Engineer: What surface of the target does this binder cover?

Analyst: Mostly a helical stretch carrying acidic and aromatic side chains, along with neighbouring strands. The target is a bacterial hydrogenase formation chaperone of the HypC/HybG/HupF family, and the binder is a nanobody. Every structure and change in binding here is a model's prediction, not an observation.

Engineer: These are the sequences, numbered straight along each chain rather than by an antibody scheme.

Target: MCMAIPSQIRSIDGVNATVECFGVSRVVNLMLLPEPAAVGDYVIVQAGGFAMEKLEPADALEALDYFARVLVEP

Starting binder: QVQLQESGGGLVQPGGSLRLSCAASGDFHSIKILGWYRQSPGKQRELVATILSGGGTIHVYSVKGRFTISRENAKNAWYLQMNSLKPEDTGVYYCHAYLSRSAQSWGQGTQVTVSS

This is the structural model for those sequences.
Amino acid sequence: MCMAIPSQIRSIDGVNATVECFGVSRVVNLMLLPEPAAVGDYVIVQAGGFAMEKLEPADALEALDYFARVLVEP
Amino acid sequence: QVQLQESGGGLVQPGGSLRLSCAASGDFHSIKILGWYRQSPGKQRELVATILSGGGTIHVYSVKGRFTISRENAKNAWYLQMNSLKPEDTGVYYCHAYLSRSAQSWGQGTQVTVSS
């Protein structure tokens, strides 16, 4: 589960968004975000499929590189 | 090379608090990212929290609002403040330093036991 790993918003449809994490897409609910979301934003998704917070792009990319090395190491 | 040493673990009652410390030596100026992980008996090591090079933090859902990762730059130390502890938080806690794709280090671990 990618619960702590940033996911990028690829599309938004109402309160739902399609996000992508390491090439895997899923639909998440945006209602719990404290600020507006846009396509291209990075979010942290909790169990149950709710986006909980946005990350700045630089932080998100750094975190993704880190998690790829630590969690998906050969 | 970086060496890490955790401290601050112990036995605590449910609802209590602990502050874990991760002290770095060696090439600690090169540490970009630090993470806290834990391993409960019979389970795989799991992420708890990460602090990024710019100071941004990520906490897993099960600890969000209860645990806070932080860094004290002047002391080359990282912390995990653990409040409202639960029995399921019991485990060995490790800090992990990430310097680059080819340079990372784990601490030895510190035991946290939450039991009445």
């Amino acid at each position: 589960m990618c619960m702590a790993i940033p996911s990028q918003i690829r599309s938004i449809d109402g309160v739902n968004a399609t996000v992508e994490c390491f090439g895997v897409s899923r639909v998440v609910n945006l209602m719990l975000l404290p600020e507006p979301a846009a396509v291209g934003d990075y979010v942290i998704v909790q169990a149950g499929g709710f986006a909980m917070e946005k990350l700045e792009p630089a932080d998100a990319l750094e975190a993704l590189d880190y998690f790829a090395r630590v969690l998906v190491e050969p | 090379q970086v060496q890490l040493q955790e401290s601050g673990g112990g036995l605590v009652q449910p609802g209590g608090s602990l502050r874990l410390s991760c002290a770095a030596s060696g090439d600690f100026h090169s540490i970009k990212i630090l993470g806290w992980y834990r391993q409960s008996p019979g389970k795989q090591r799991e992420l708890v929290a990460t602090i990024l090079s710019g100071g941004g933090t990520i906490h897993v859902y099960s600890v969000k609002g209860r645990f806070t990762i932080s860094r004290e730059n002047a002391k080359n130390a990282w912390y995990l403040q653990m409040n409202s502890l639960k029995p399921e938080d019991t485990g060995v806690y490790y800090c992990h330093a990430y310097l680059s794709r080819s340079a990372q280090s784990w601490g030895q671990g510190t035991q946290v036991t939450v039991s009445s």

Binder G54, in CDR2, grazes target E62. Does G54D impair binding?

Analyst: Yes, predicted binding is badly impaired, and no reliable pose emerges. The added carboxylate is probably repelled by the target's acidic helix, and the loop may also need glycine's flexibility.

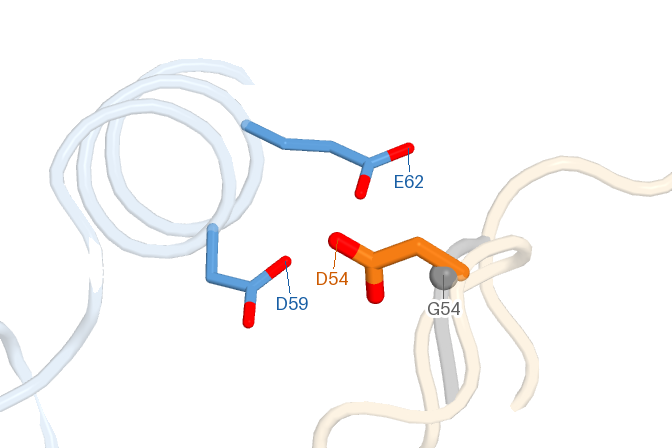
G54D overlaid on the earlier pose near target D59 and E62, with the old side chain gray, the new one orange and target residues blue. In every panel, a dashed line is a polar contact in that particular model; the text follows the consensus of the predictions, so the two can differ.

Engineer: Y98, in the binder's CDR3, hydrogen-bonds to target D65 and rests against Y66 and R69. In what direction, if any, would Y98W move binding?

Analyst: Sharply downward in the prediction, with the pose uncertain. Tryptophan is still aromatic, but it is bulkier and lacks the hydroxyl that probably reaches target D65.

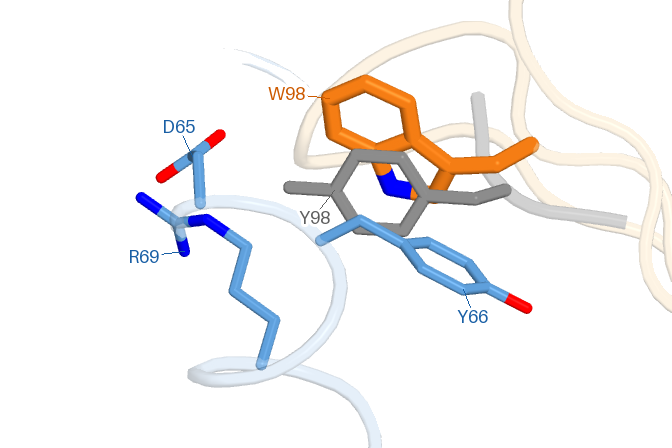
Y98W beside target D65, Y66 and R69.

Engineer: Suppose someone swaps in T50S+G56S+Y98L. In CDR2, T50 lies against target Y66 and G56 skims target D59, while Y98 has the contacts just described. Would that be an upgrade?

Analyst: No, a large predicted downgrade, with no dependable pose. Losing the tyrosine is a plausible cause, but this candidate cannot separate the three substitutions.

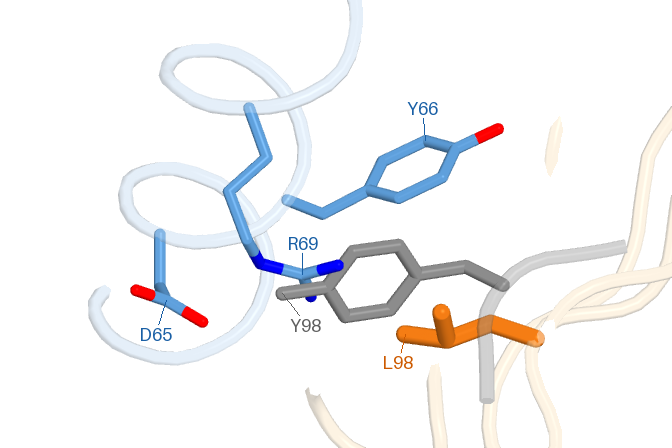
Y98L, one of this candidate's substitutions, with target D65, Y66 and R69.

Engineer: Binder L52, in CDR2, nestles against target D59, E62 and A63. Does L52P impair binding?

Analyst: Yes, severely, according to the model, which cannot place the binder confidently. Proline likely gives up leucine's reach and constrains the loop backbone.

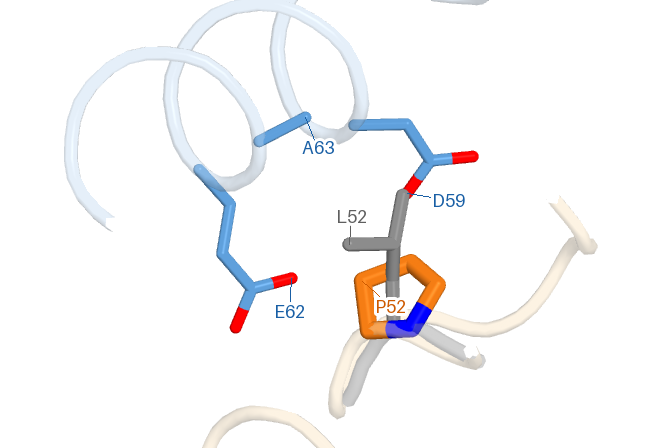
L52P overlaid on the earlier pose, with target D59, E62 and A63.

Engineer: Which way would L52I, at that same spot, move binding?

Analyst: Downward, by a plain but smaller predicted margin, and the pose is again uncertain. Isoleucine is just as hydrophobic but branches nearer the backbone, so shape seems to matter here.

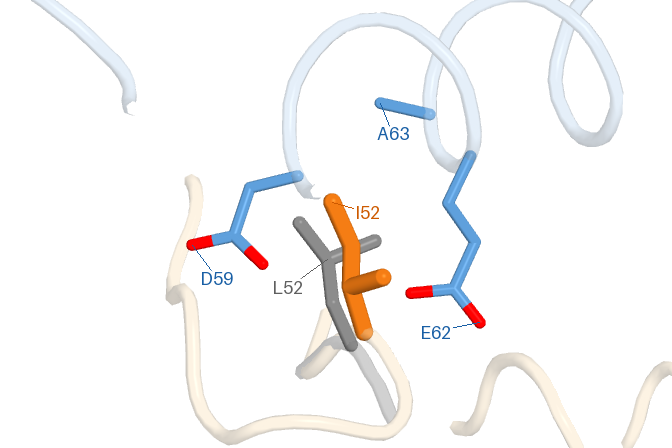
L52I overlaid on the earlier pose, beside target D59, E62 and A63.

Engineer: Suppose Y98L goes in alone, replacing the tyrosine that meets target D65, Y66 and R69. An upgrade?

Analyst: No, a steep computed downgrade, without a credible pose. This substitution is thus enough to account for the earlier triple's result. Leucine presumably cannot replace the flat ring or its hydrogen bond.

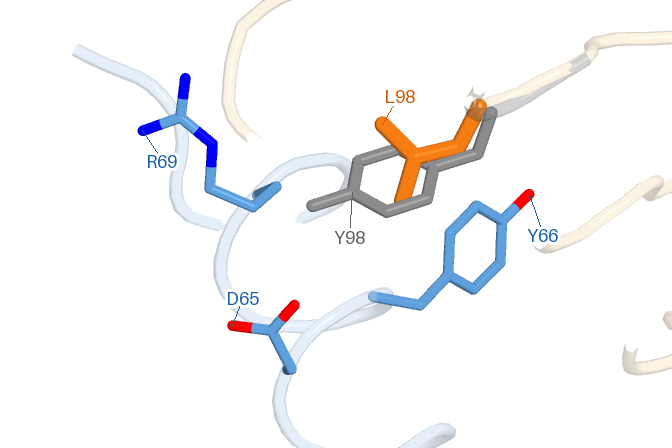
Y98L overlaid on the earlier pose, with target D65, Y66 and R69.

Engineer: Binder I33, in CDR1, leans on target E62 and Y66. Does I33N impair binding?

Analyst: Yes, predicted binding falls a long way, and no firm pose remains. A polar amide is probably a poor substitute for hydrocarbon beside the target's tyrosine ring.

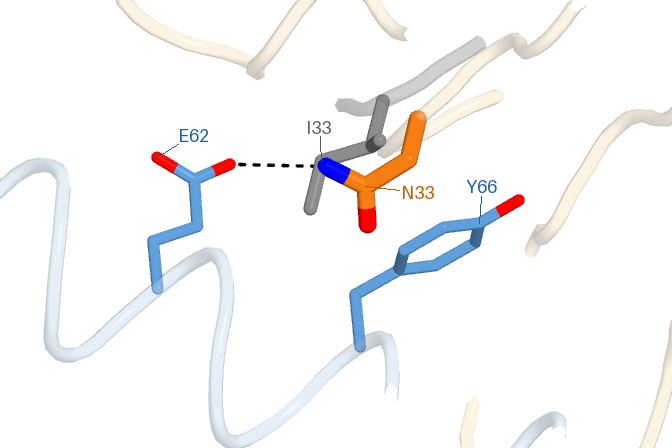
I33N next to target E62 and Y66.

Engineer: Take I33V+T50W+S53N. I33 and T50 both touch target Y66, and S53 in CDR2 hydrogen-bonds to target E62 through backbone and side chain. Where does binding move?

Analyst: Far downward in the model, with the pose unresolved. Tryptophan may crowd the interface, or asparagine may spoil the serine's bonding. Neither is isolated.

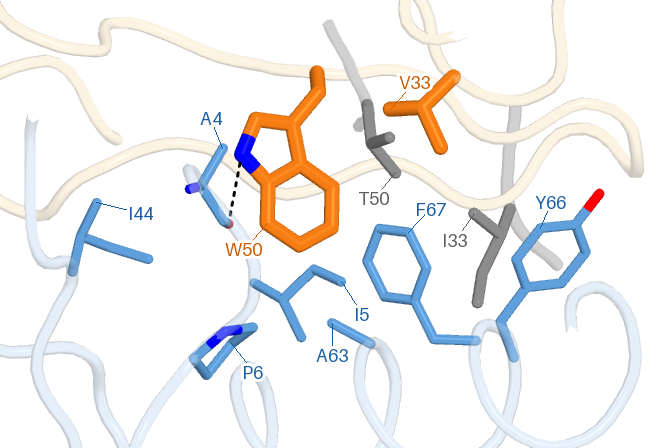
T50W and I33V, with target residues including I44, A63, Y66 and F67.

Engineer: Binder H96, in CDR3, both presses on target Y66 and hydrogen-bonds to it. Would H96F be an upgrade?

Analyst: No, a major predicted downgrade, lacking a trustworthy pose. Phenylalanine keeps a ring but has no nitrogen, which suggests the hydrogen bond matters.

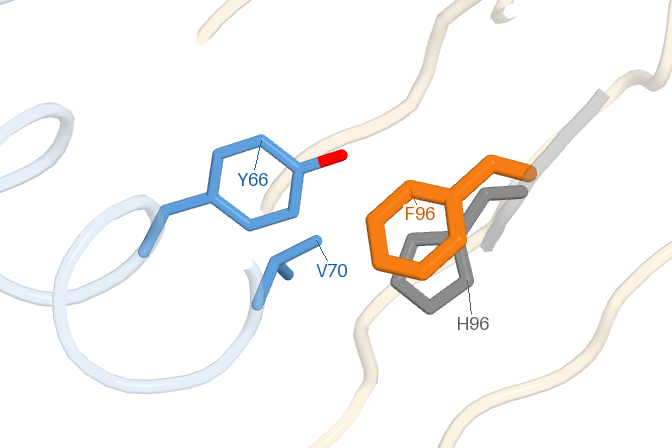
H96F overlaid on the earlier pose, near target Y66 and V70.

Engineer: Binder G56 only brushes target D59. Does G56K impair binding?

Analyst: No, it improves predicted binding, and this candidate becomes the running best. The lysine forms a salt bridge with target E53 and lies along D59, so a long, positive side chain likely suits this acidic patch. Elsewhere, binder T50 shifts from target Y66 to F67, binder W106 picks up target V70, and binder I58 leaves target L55.

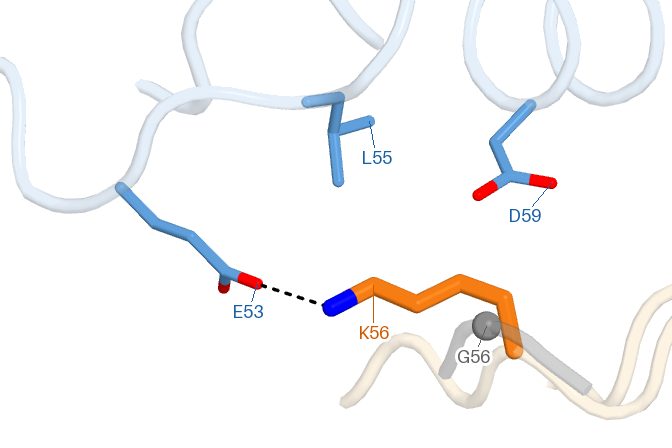
G56K with target E53, L55 and D59.

Engineer: With K56 in place, consider G35, in CDR1, which hardly reaches target Y66. In what direction would G35R move binding?

Analyst: Steeply downward, the model predicts, and it finds no convincing pose. Arginine is probably too big for the space, and would bury a charge against a hydrophobic surface.

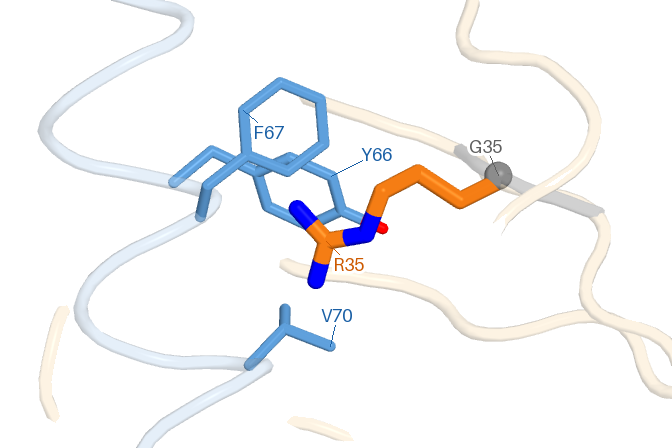
G35R overlaid on the earlier pose, facing target Y66, F67 and V70.

Engineer: Suppose someone swaps in just I33V, where isoleucine contacts target E62 and Y66. An upgrade?

Analyst: No, more of a wash in the prediction, so the running best keeps I33. Valine holds the same contacts, suggesting that a smaller branched hydrophobe suffices. Binder H59 and R101 gain backbone hydrogen bonds with target Q46 and R69 respectively, and binder T50 returns to target Y66, all without net benefit.

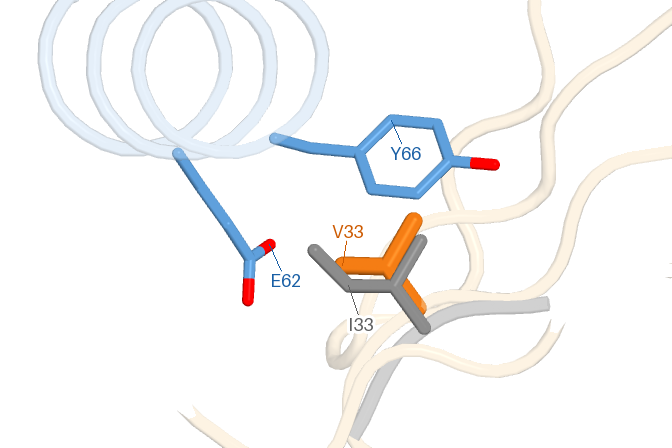
I33V against target E62 and Y66.

Engineer: In the running best, L52 sits against target D59 and A63. Does L52Q impair binding?

Analyst: Yes, heavily in the model, leaving the pose in doubt. Glutamine has the reach, but its polar tip probably suits the target's alanine poorly.

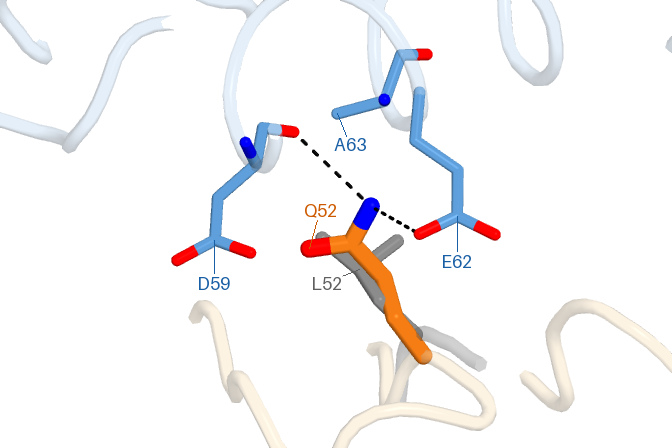
L52Q beside target D59, E62 and A63.

Engineer: Consider S53T+K56T+Y98K. S53 bonds to target E62, K56 pairs with target E53, and Y98 meets target D65, Y66 and R69. Which way does binding go?

Analyst: Far downward, as computed, with no secure pose. The salt bridge and the aromatic ring are both removed, and K98 might repel target R69. Their shares of the loss are unknown.

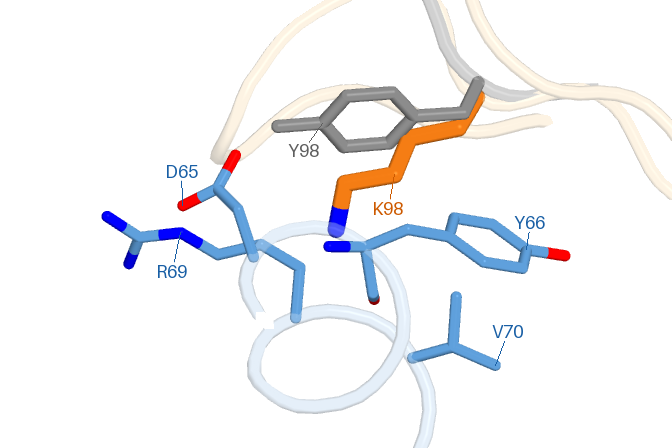
Y98K overlaid on the earlier pose, with target D65, Y66, R69 and V70.

Engineer: Would I33W+K56S+H59M be an upgrade? I33 touches target E62 and Y66, K56 pairs with target E53, and H59 in CDR2 grazes target A4.

Analyst: No, a large predicted downgrade, and the pose is unreliable. Tryptophan may be too bulky and serine cannot form the salt bridge, though no single substitution can be blamed.

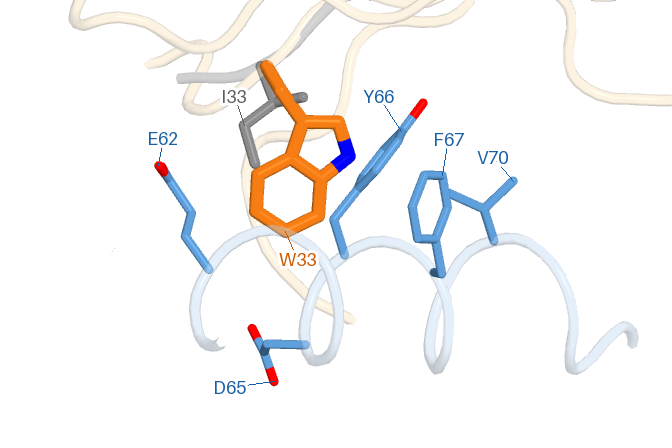
I33W overlaid on the earlier pose, among target E62, D65, Y66, F67 and V70.

Engineer: Does I33V+G35A+S102K impair binding? I33 rests on target E62 and Y66, G35 skims that same tyrosine, and S102 in CDR3 has no lasting target contact.

Analyst: No, predicted binding improves, and all three carry into the running best. V33 keeps the old contacts, A35 now nestles against target Y66, and K102 makes no steady contact. Binder H59 and Y98 gain hydrogen bonds to target Q46 and R69 respectively, while binder Y37 and W106 lose target V70. Alanine's methyl may fill a small gap, but although I33V alone is neutral, the credit cannot be assigned.

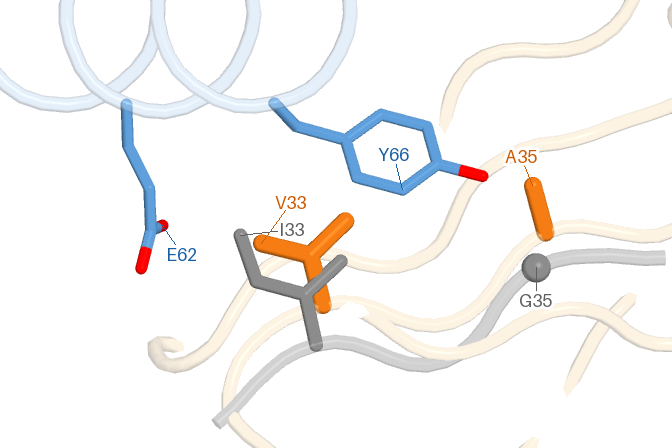
I33V and G35A beside target E62 and Y66.

Engineer: Binder L99, in CDR3, makes no persistent contact with the target. In what direction, if any, would L99T move binding?

Analyst: Upward in the prediction, making this the running best. T99 stays clear of the target too, so direct contacts don't explain the gain. The loop may settle differently: binder Y98 now also packs against target D65, and binder K102 replaces R101 as the like charge near target R69. Binder T50 loses target F67.

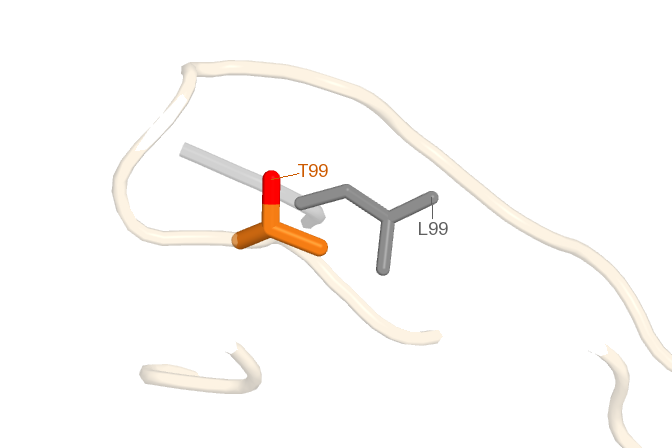
L99T, with no target residue close enough to be drawn.

Engineer: Suppose someone swaps in L52N, where leucine still covers target D59 and A63. An upgrade?

Analyst: No, a severe predicted downgrade, with no well-defined pose. Asparagine branches like leucine but is polar, so the site appears to need both leucine's shape and its hydrophobicity.

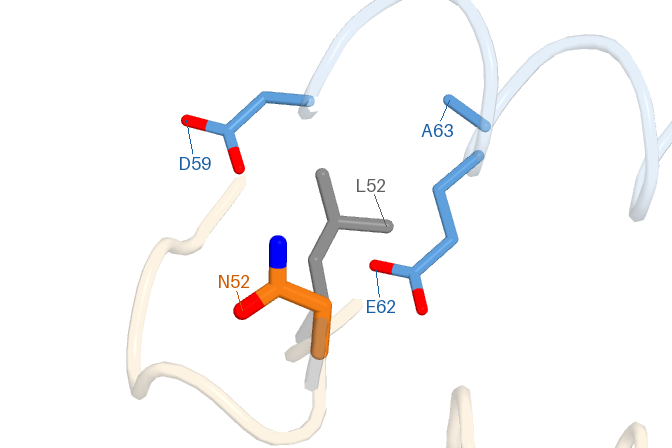
L52N overlaid on the earlier pose, with target D59, E62 and A63.

Engineer: Does V33I+I58L+K102Y impair binding? V33 contacts target E62 and Y66, I58 in CDR2 lies on target A4 and I44, and K102 sits near target R69.

Analyst: Yes, predicted binding is impaired, and the running best stands. I33 keeps valine's contacts and Y102 rests on target R69, but L58 trades target A4 and I44 for L55. Binder K56 loses target L55, and binder H59 and Y61 lose their backbone hydrogen bonds to target Q46. A displaced CDR2 could be responsible, though I58L is not isolated.

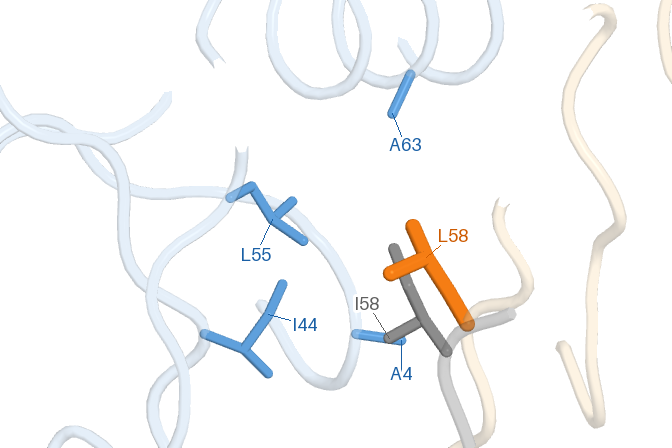
I58L with target A4, I44, L55 and A63.

Engineer: Which design comes out best overall?

Analyst: The one carrying I33V+G35A+G56K+L99T+S102K. It is predicted to bind far better than the start, with a confidently modelled interface.

Its sequence: QVQLQESGGGLVQPGGSLRLSCAASGDFHSIKVLAWYRQSPGKQRELVATILSGGKTIHVYSVKGRFTISRENAKNAWYLQMNSLKPEDTGVYYCHAYTSRKAQSWGQGTQVTVSS

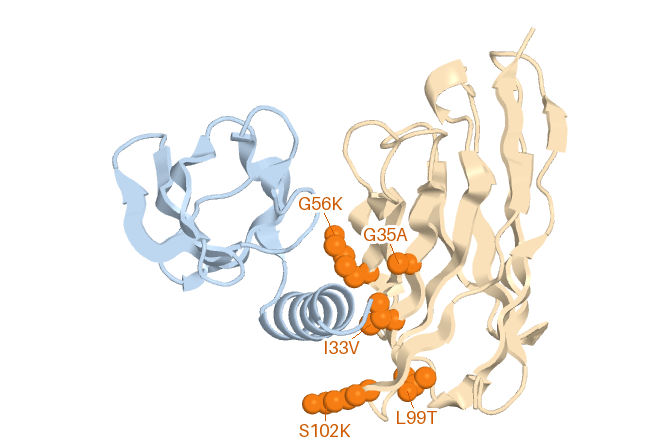
The whole final complex, with the target pale blue, the binder pale orange and side chains that differ from the start as orange spheres.

Engineer: So what does this target want from a binder?

Analyst: The predictions favor a close fit around target Y66. On the binder, that means valine or isoleucine at 33, a tiny residue at 35, hydrogen bonds from H96 and framework Y37, and tyrosine at 98, which also bonds to target D65 and R69.

Along the acidic side, they favor binder L52 against target D59 and A63, S53 bonding to target E62, and lysine at 56, which joins framework K64 in pairing with target E53. The best design also sets binder I58 on target A4 and I44, with H59 and Y61 bonding to target Q46. Threonine is preferred to leucine at binder 99, apparently indirectly.

The changes to avoid are an acid at binder 54, asparagine at 33, arginine at 35, and replacements for L52, H96 or Y98, where even similar side chains lower predicted binding.